# A minibinder against 3-oxoacyl-[acyl-carrier protein] reductase

Target sequence: MKTEQIKNAVEQTEKDFGRIDILVNNAGLGLVDAADKTTDEMWRTMIDTNLNGVYFFAREVGKVMLKQKYGRIINIGSIHSTVSMKRLPVTAYCSTKGGVLMLTKSLATEWAKEGITVNAIGPGYFALGMAEGVVADPKFAKIIEFMCPMGRAGQSGDLDTTVVYLASDASRYITGQIITVDGGWTAL

Starting binder, 64 residues: MATLRLDDVLIFDPDDDDRDEEDRRLYRSLSRFLPPGRVVVVVEPDPDPGPDPSLRVVAFRLRR

This is the structural model for those sequences.
């Protein structure tokens, strides 16, 4: 991940709009392999995308928000920010999403007096984008049916209300938190 | 493995963009409940990347 590109994207946005109020920070890849078979390159790619990417965007947007004394940063973590997965090889992914949780907490406390909140959403398994094929796999669908109390994957739009909630001015006292949207998965 | 790339910033116009239903749905949800004038940046995986995976930046101002 090239930090100069991220700086330029944020600068262009500030130039075009004059401000940045809300960041929805969903830099992420879902790579899986057994821990003993994850190559150095695969591991580094997961870190660079899922953790470094989230931090770099939050840092550059945060510079704009600090000048404004206003901001809402919403990082997309995962249920795997807080829990692992029995018998599935999610070590690299969990490591990156656990890092997203802690960078969320740390930025939240650092910027608490600056009119900025920093929170995370922890999605469960969703039938969207790159995960659409994985969730459609009958073997994995049975895992979701068993592990998820609602018995199904999340659908397009299921995160929107939580984004609105965390982005709202009324949520000014909510910072450093993760809200899981997972059909009850992490309640068990 | 190639370094993950960052696409050019896409300035989303809800009146003109008919291909990204997820972004349009989010725009409508935010516009319904948040004050007009808020500027939103969304960083996300590109749903239609080239040969290598990439991220895109979508930016818009809430209207109404």
């Amino acid at each position: 991940m090239k930090t100069e590109q991220i700086k330029n994207a944020v600068e262009q946005t500030e130039k075009d709009f004059g401000r940045i109020d809300i960041l929805v920070n969903n830099a992420g890849l879902g790579l899986v392999d057994a821990a003993d078979k994850t190559t150095d390159e695969m591991w580094r790619t997961m870190i660079d995308t899922n953790l470094n990417g989230v931090y770099f965007f939050a840092r550059e947007v945060g510079k704009v928000m600090l000048k404004q004394k206003y901001g809402r940063i919403i990082n997309i973590g995962s249920i795997h920010s807080t829990v692992s997965m029995k018998r599935l090889p999610v070590t690299a992914y969990c490591s990156t999403k656990g890092g997203v949780l802690m960078l969320t907490k740390s930025l939240a406390t650092e910027w608490a007096k600056e009119g900025i909140t920093v929170n995370a959403i922890g999605p469960g398994y969703f039938a969207l984008g790159m995960a659409e094929g994985v969730v459609a796999d009958p073997k994995f669908a049975k895992i979701i049916e068993f592990m998820c109390p609602m018995g199904r994957a999340g659908q397009s739009g299921d995160l929107d209300t939580t984004v609105v909630y965390l982005a709202s001015d009324a949520s000014r006292y909510i910072t450093g938190q993760i809200i899981t949207v997972d059909g009850g998965w992490t309640a068990l | 493995m190639a370094t993950l790339r960052l696409d050019d910033v896409l300035i989303f116009d809800p009146d003109d963009d008919d291909r990204d239903e997820e972004d349009r749905r989010l725009y409508r949800s935010l516009s319904r409940f948040l004050p007009p004038g808020r500027v939103v940046v969304v960083v996300e995986p590109d749903p239609d990347p080239g040969p290598d995976p990439s991220l895109r930046v979508v930016a818009f101002r809430l209207r109404r």

The site centered on a target strand, Ile22 to Asn25, which the binder's first strand joined through backbone hydrogen bonds from Val39, Val41 and Val43. On one side, the binder's opening loop and second strand met target helices bearing Ala9, Phe17, Thr49 and Phe57. On the other, the binder's helix lay against target Val163 and Val164.

All structures and binding changes here were computed from modelled interfaces, and none was measured. Each design was built on and compared with the template, the best sequence up to that point.

Design 1. The binder was modified through Val9 to Phe, Leu30 to His, Leu55 to Ile and Val57 to Ile, and its predicted affinity fell. Phe9 and Ile57 kept their predecessors' partners, while Ile55 traded target Met1 for Phe57. Leu30 had rested on target Val164, whereas the more polar His only grazed Val24 and Val163. This looser hydrophobic contact may have contributed, but the four swaps could not be separated.

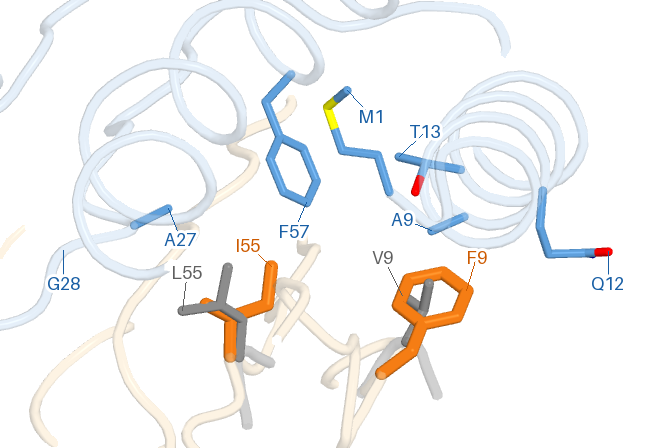
Leu55 to Ile and Val9 to Phe near target Ala9, Gln12, Ala27 and Phe57, with old side chains gray, new ones orange and target residues blue. In every panel, a dashed line is a polar contact in that particular model; only those that persist from model to model count as bonds in the text.

Design 2. For Arg38 to Lys, Val39 to Phe, Val41 to Asp and Ala59 to Ile, the predicted outcome was a large loss of affinity. The model could not place the binder reliably. Three swaps lay in the pairing strand, where Val39 had nestled against target Phe17 and Ile20, and Val41 against Ile20 and Leu23. Added bulk or a buried charge could each have upset that fit.

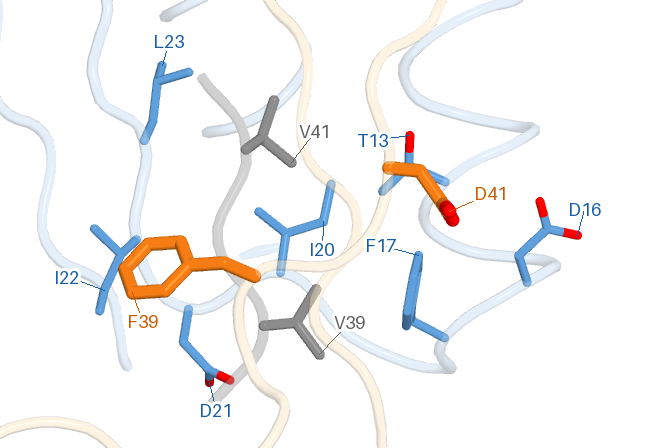
Val39 to Phe and Val41 to Asp, overlaid on the template's pose near target Phe17, Ile20 and Leu23.

Design 3. Met1 to Phe, Leu6 to Phe, Val9 to Leu and Leu30 to Gln were evaluated together, and the computed effect on binding was strongly unfavorable. The binder shifted position. Residue 1 left target Thr45 for Val32, Val90 and Tyr125, residue 6 left Gln5, Ile6 and Phe57 for Val24, and residue 9 moved to Asp160 and Val163. Gln30 only skimmed target Val164. The larger loop residues perhaps no longer fitted their original places.

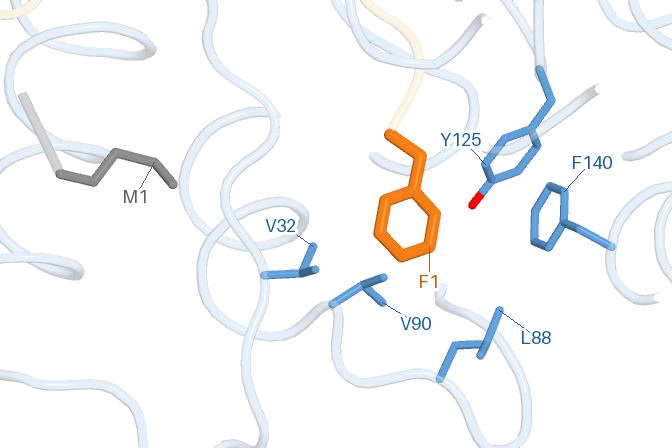
Met1 to Phe near target Val32, Val90 and Tyr125, with the old binder overlaid on the new pose.

Design 4. The variant Val41 to Glu showed a large loss in predicted affinity. No dependable binding pose emerged. Valine had packed against target Ile20 and Leu23 while its backbone bonded to Ile22 and Val24. Glutamate presumably brought a charge into this nonpolar spot with nothing to replace its surrounding water, which suggested that Asp41 could have been enough to harm design 2.

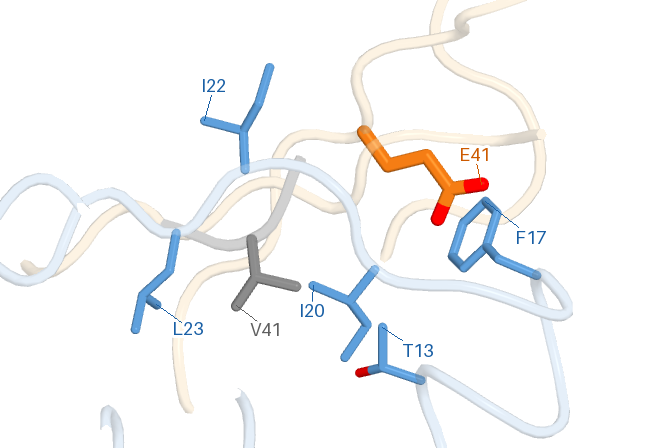
Val41 to Glu, overlaid on the template's pose near target Ile20, Ile22 and Leu23.

Design 5. Leu4 to Gly, Leu6 to Gly, Leu34 to Asn and Val41 to Ile were assessed, and the predicted verdict was a loss. The glycines gave up the leucines' contacts with target Met1, Thr49, Ile6 and Phe57. Asn34 only brushed target Ala167 and Ser168, where leucine had packed. Ile41 kept the strand pairing and added target Thr13, so the three missing leucines seemed the likelier cause.

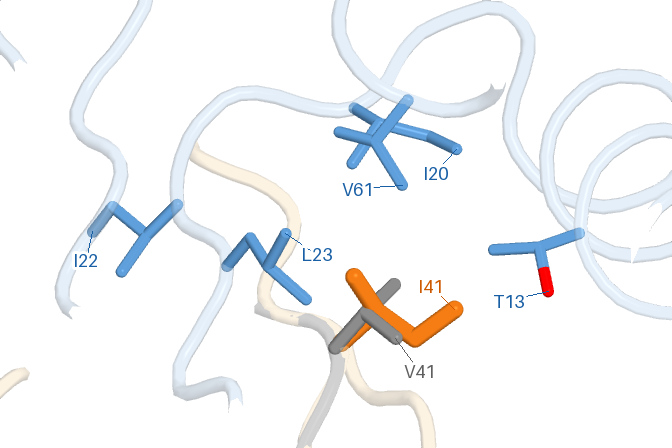
Val41 to Ile near target Thr13, Ile20 and Leu23.

Design 6. The predicted consequence of Leu6 to Ile was strengthened binding. This loop residue still packed against target Gln5, Ile6 and Phe57, and gained a backbone hydrogen bond to Gln5, although binder Leu55 lost touch with target Met1. Isoleucine branches close to the backbone and may have steadied the loop while preserving its hydrophobic bulk. This design became the template.

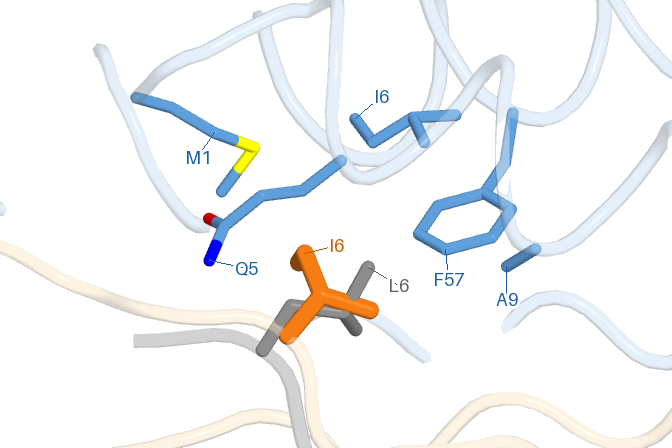
Leu6 to Ile near target Gln5, Ile6 and Phe57.

Design 7. With Leu30 to Ile, Arg38 to Met, Val40 to Arg and Phe60 to Ala, the binder's modelled affinity dropped sharply. The pose moved, and Ile30 met target Val163 instead of Val164. Met38 still lay against target Asp21 and Tyr70, but lacked arginine's hydrogen bond to Tyr70 and salt bridge to Asp169. Arg40 placed a charge against target Ile22. Binder Arg25 also lost its salt bridge to target Asp160, leaving several plausible causes.

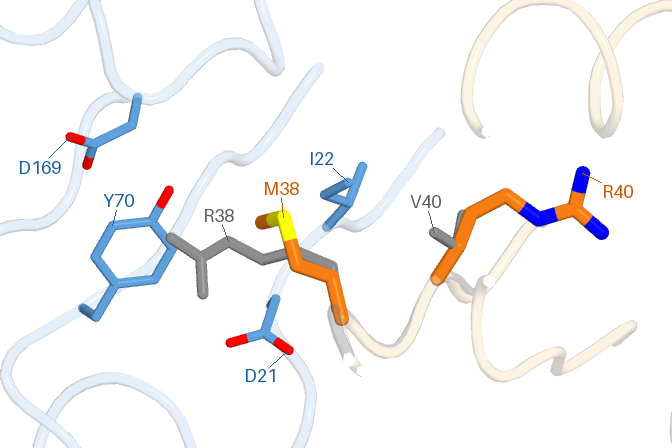
Arg38 to Met and Val40 to Arg near target Asp21, Ile22, Tyr70 and Asp169.

Design 8. For Leu26 to Pro, the prediction was a steep loss of affinity. Leucine had only lightly touched target Asp160 and Val163, and proline held no lasting contact. Neighboring Arg25 lost its hold on target Ser156, Gly157 and Asp160. Proline lacks the amide hydrogen that a helix needs, so distortion of the binder's helix was the probable cause.

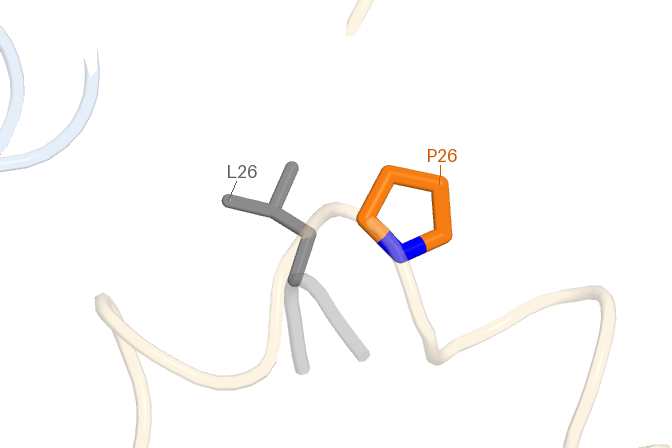
Leu26 to Pro, with the old binder overlaid on the new pose and no target residue near enough to draw.

Design 9. Leu26 to Phe was evaluated, and its computed effect on binding was about neutral. The ring settled against target Val163, and binder Ser29 gained a hydrogen bond to target Asp160, without evident benefit. Position 26 apparently had room for a larger residue compatible with a helix. The template kept leucine.

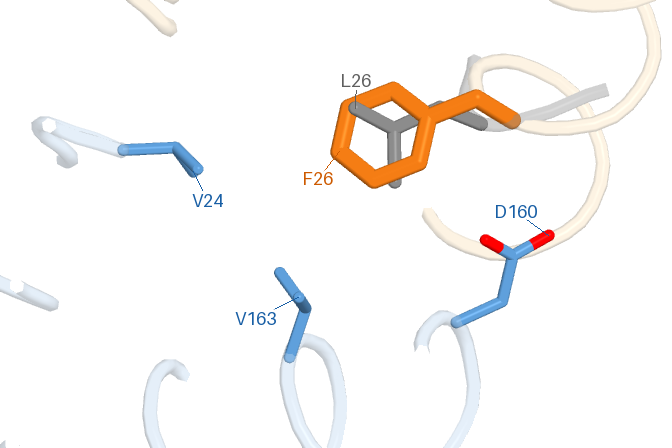
Leu26 to Phe near target Val24, Asp160 and Val163.

Design 10. The variant combining Val9 to Tyr, Leu34 to Trp, Arg38 to Ala and Leu55 to Ile showed a large loss in expected affinity. Tyr9 gained hydrogen bonds to target Thr13, Trp34 gained one to the backbone of target Val164, and Ile55 widened its packing. However, Ala38 could not reach target Tyr70 or Asp169, and binder Arg25 lost its bridge to target Asp160. The lost charge pairs may have outweighed the additions.

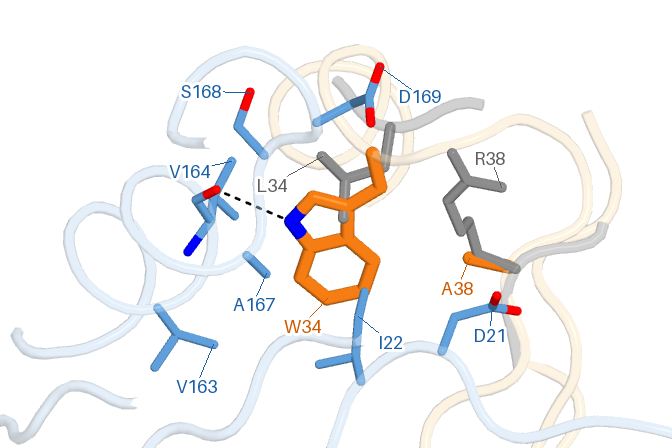
Leu34 to Trp and Arg38 to Ala near target Ile22, Val164, Ala167 and Asp169.

Design 11. Arg5 to Ile, Leu34 to Gly, Val43 to Phe and Leu55 to Tyr were assessed, and the predicted verdict was a heavy loss. Gly34 gave up the packing on target Ala167 and Ser168. Phe43 kept its strand bonds and reached target Asn25 and Gly53, while Tyr55 extended to Leu29 and Thr49. Binder Leu4 and Ile6 lost target Thr49 and Phe57, respectively, so the new rings may have crowded the opening loop.

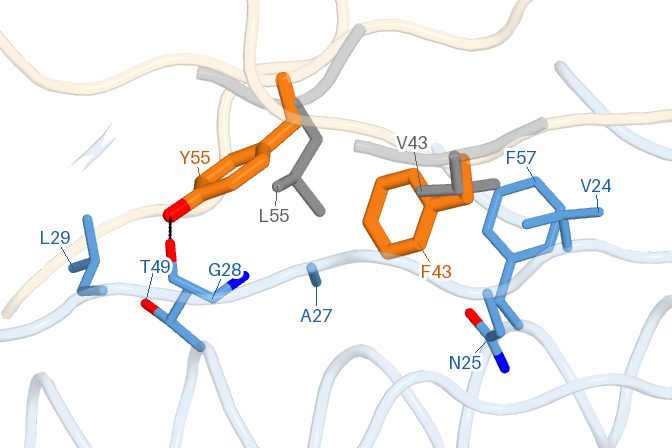
Val43 to Phe and Leu55 to Tyr near target Ala27, Leu29, Thr49 and Phe57.

Design 12. The modelled consequence of Arg61 to Asp was essentially preserved binding. This second-strand residue lost its hydrogen bond to the backbone of target Phe17 but still rested against that residue. Neither the bond nor the positive charge seemed to matter much, and the swap was not carried forward.

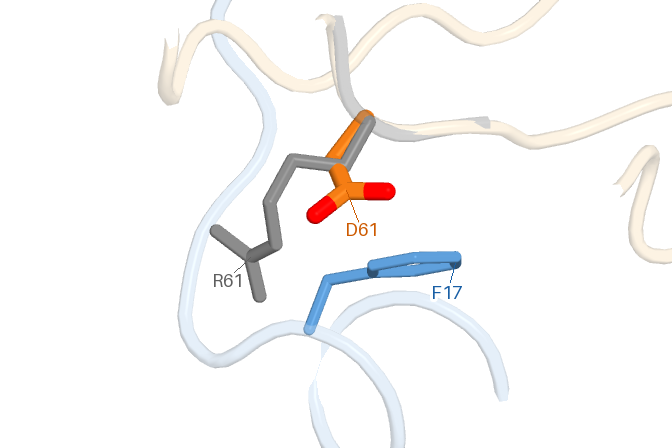
Arg61 to Asp beside target Phe17.

Design 13. The binder was modified through Val43 to Ile, and its predicted affinity held roughly steady. The backbone bonds to target Val24 and Asn26 remained, as did the contact with Phe57, while packing on Ala27 gave way to Leu23. The extra carbon apparently exchanged one contact for another of similar worth. The template kept valine.

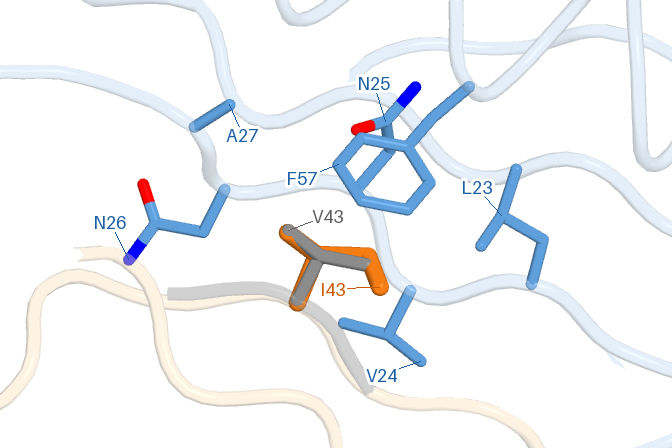
Val43 to Ile near target Leu23, Ala27 and Phe57.

Design 14. For Leu4 to Arg, Glu22 to Asn, Val41 to Ala and Ala59 to Glu, the computed outcome was a loss of affinity. Arg4 lost leucine's packing on target Met1 and Thr49, while Asn22 kept the hydrogen bond to Ser156. Ala41 preserved the strand pairing but no longer reached target Ile20 and Leu23. Glu59 bonded to target Thr13 yet sat near the like charge of Asp16. Poorer packing and repulsion could both have contributed.

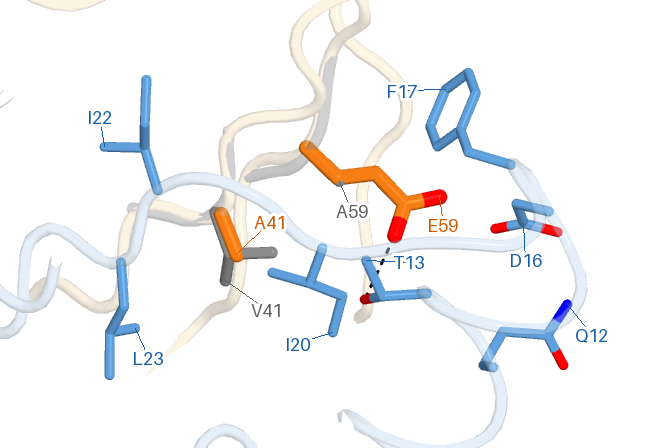
Val41 to Ala and Ala59 to Glu near target Thr13, Asp16, Ile20 and Leu23.

Design 15. Leu4 to Thr, Arg24 to Gln, Ser29 to Ala and Glu44 to Met were evaluated, and the predicted effect on binding was favorable. Thr4 kept the packing on target Met1 and Thr49 and added a hydrogen bond to Thr49. Ala29, a good helix former, settled against target Asp160, which serine had only grazed. Residue 24 stayed clear of the target, and residue 44 still just touched target Asn26. No single swap could be credited, and all four entered the template.

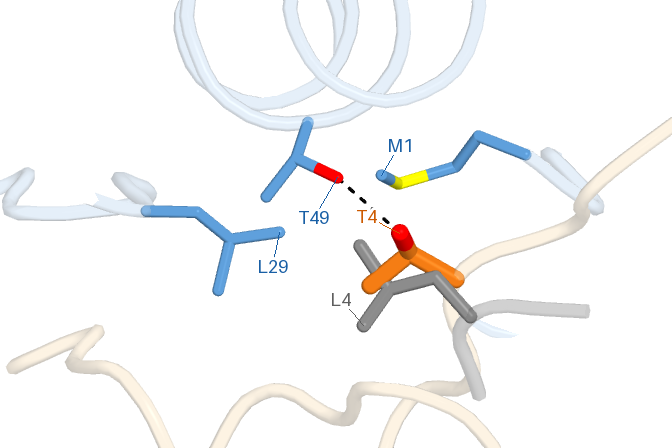
Leu4 to Thr near target Met1, Leu29 and Thr49.

Design 16. The variant with Thr4 to Val, Val9 to Gln, Arg38 to Phe and Phe60 to Gly showed a large loss in predicted affinity. Val4, lacking a hydroxyl, left target Thr49 for Gln5, Ile6 and Phe57, suggesting that the loop had slipped. Gln9 exchanged packing on target Ala9 for a hydrogen bond to Thr13. Phe38 lost the polar links to target Tyr70 and Asp169, and Gly60 may have loosened the second strand.

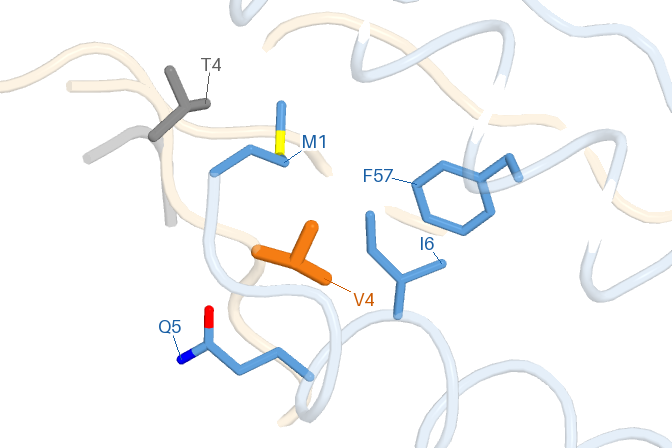
Thr4 to Val near target Gln5, Ile6 and Phe57, with the old binder overlaid on the new pose.

Design 15 was the best overall, with a confidently modelled interface and stronger predicted binding than the start. It carried Leu4 to Thr, Leu6 to Ile, Arg24 to Gln, Ser29 to Ala and Glu44 to Met.

Final binder: MATTRIDDVLIFDPDDDDRDEEDQRLYRALSRFLPPGRVVVVVMPDPDPGPDPSLRVVAFRLRR

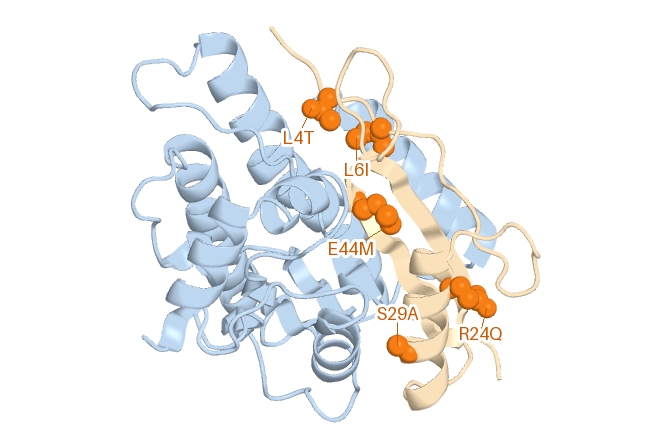
The final complex, with the target pale blue, the binder pale orange and side chains changed from the start as orange spheres.

The predictions favored a binder that extended the target's sheet through positions 39, 41 and 43, with compact, branched nonpolar side chains: valine at 39 and 41, and valine or isoleucine at 43. In the opening loop they favored isoleucine at 6, against target Ile6 and Phe57, and less certainly threonine at 4, bonded to target Thr49. Along the target helix bearing Asp160 to Ala167, they favored an intact binder helix with Arg25 in place, and leucine or phenylalanine at 26. Leu30, Leu34 and the Arg38 that paired with target Asp169 also appeared worth keeping, although they were only ever replaced alongside other swaps.

The clearest things to avoid were a negative charge at binder position 41 and proline at 26. Designs that put glycine in place of contacting leucines, or added aromatic bulk around the opening loop, were also predicted to bind more weakly, even when they gained contacts elsewhere.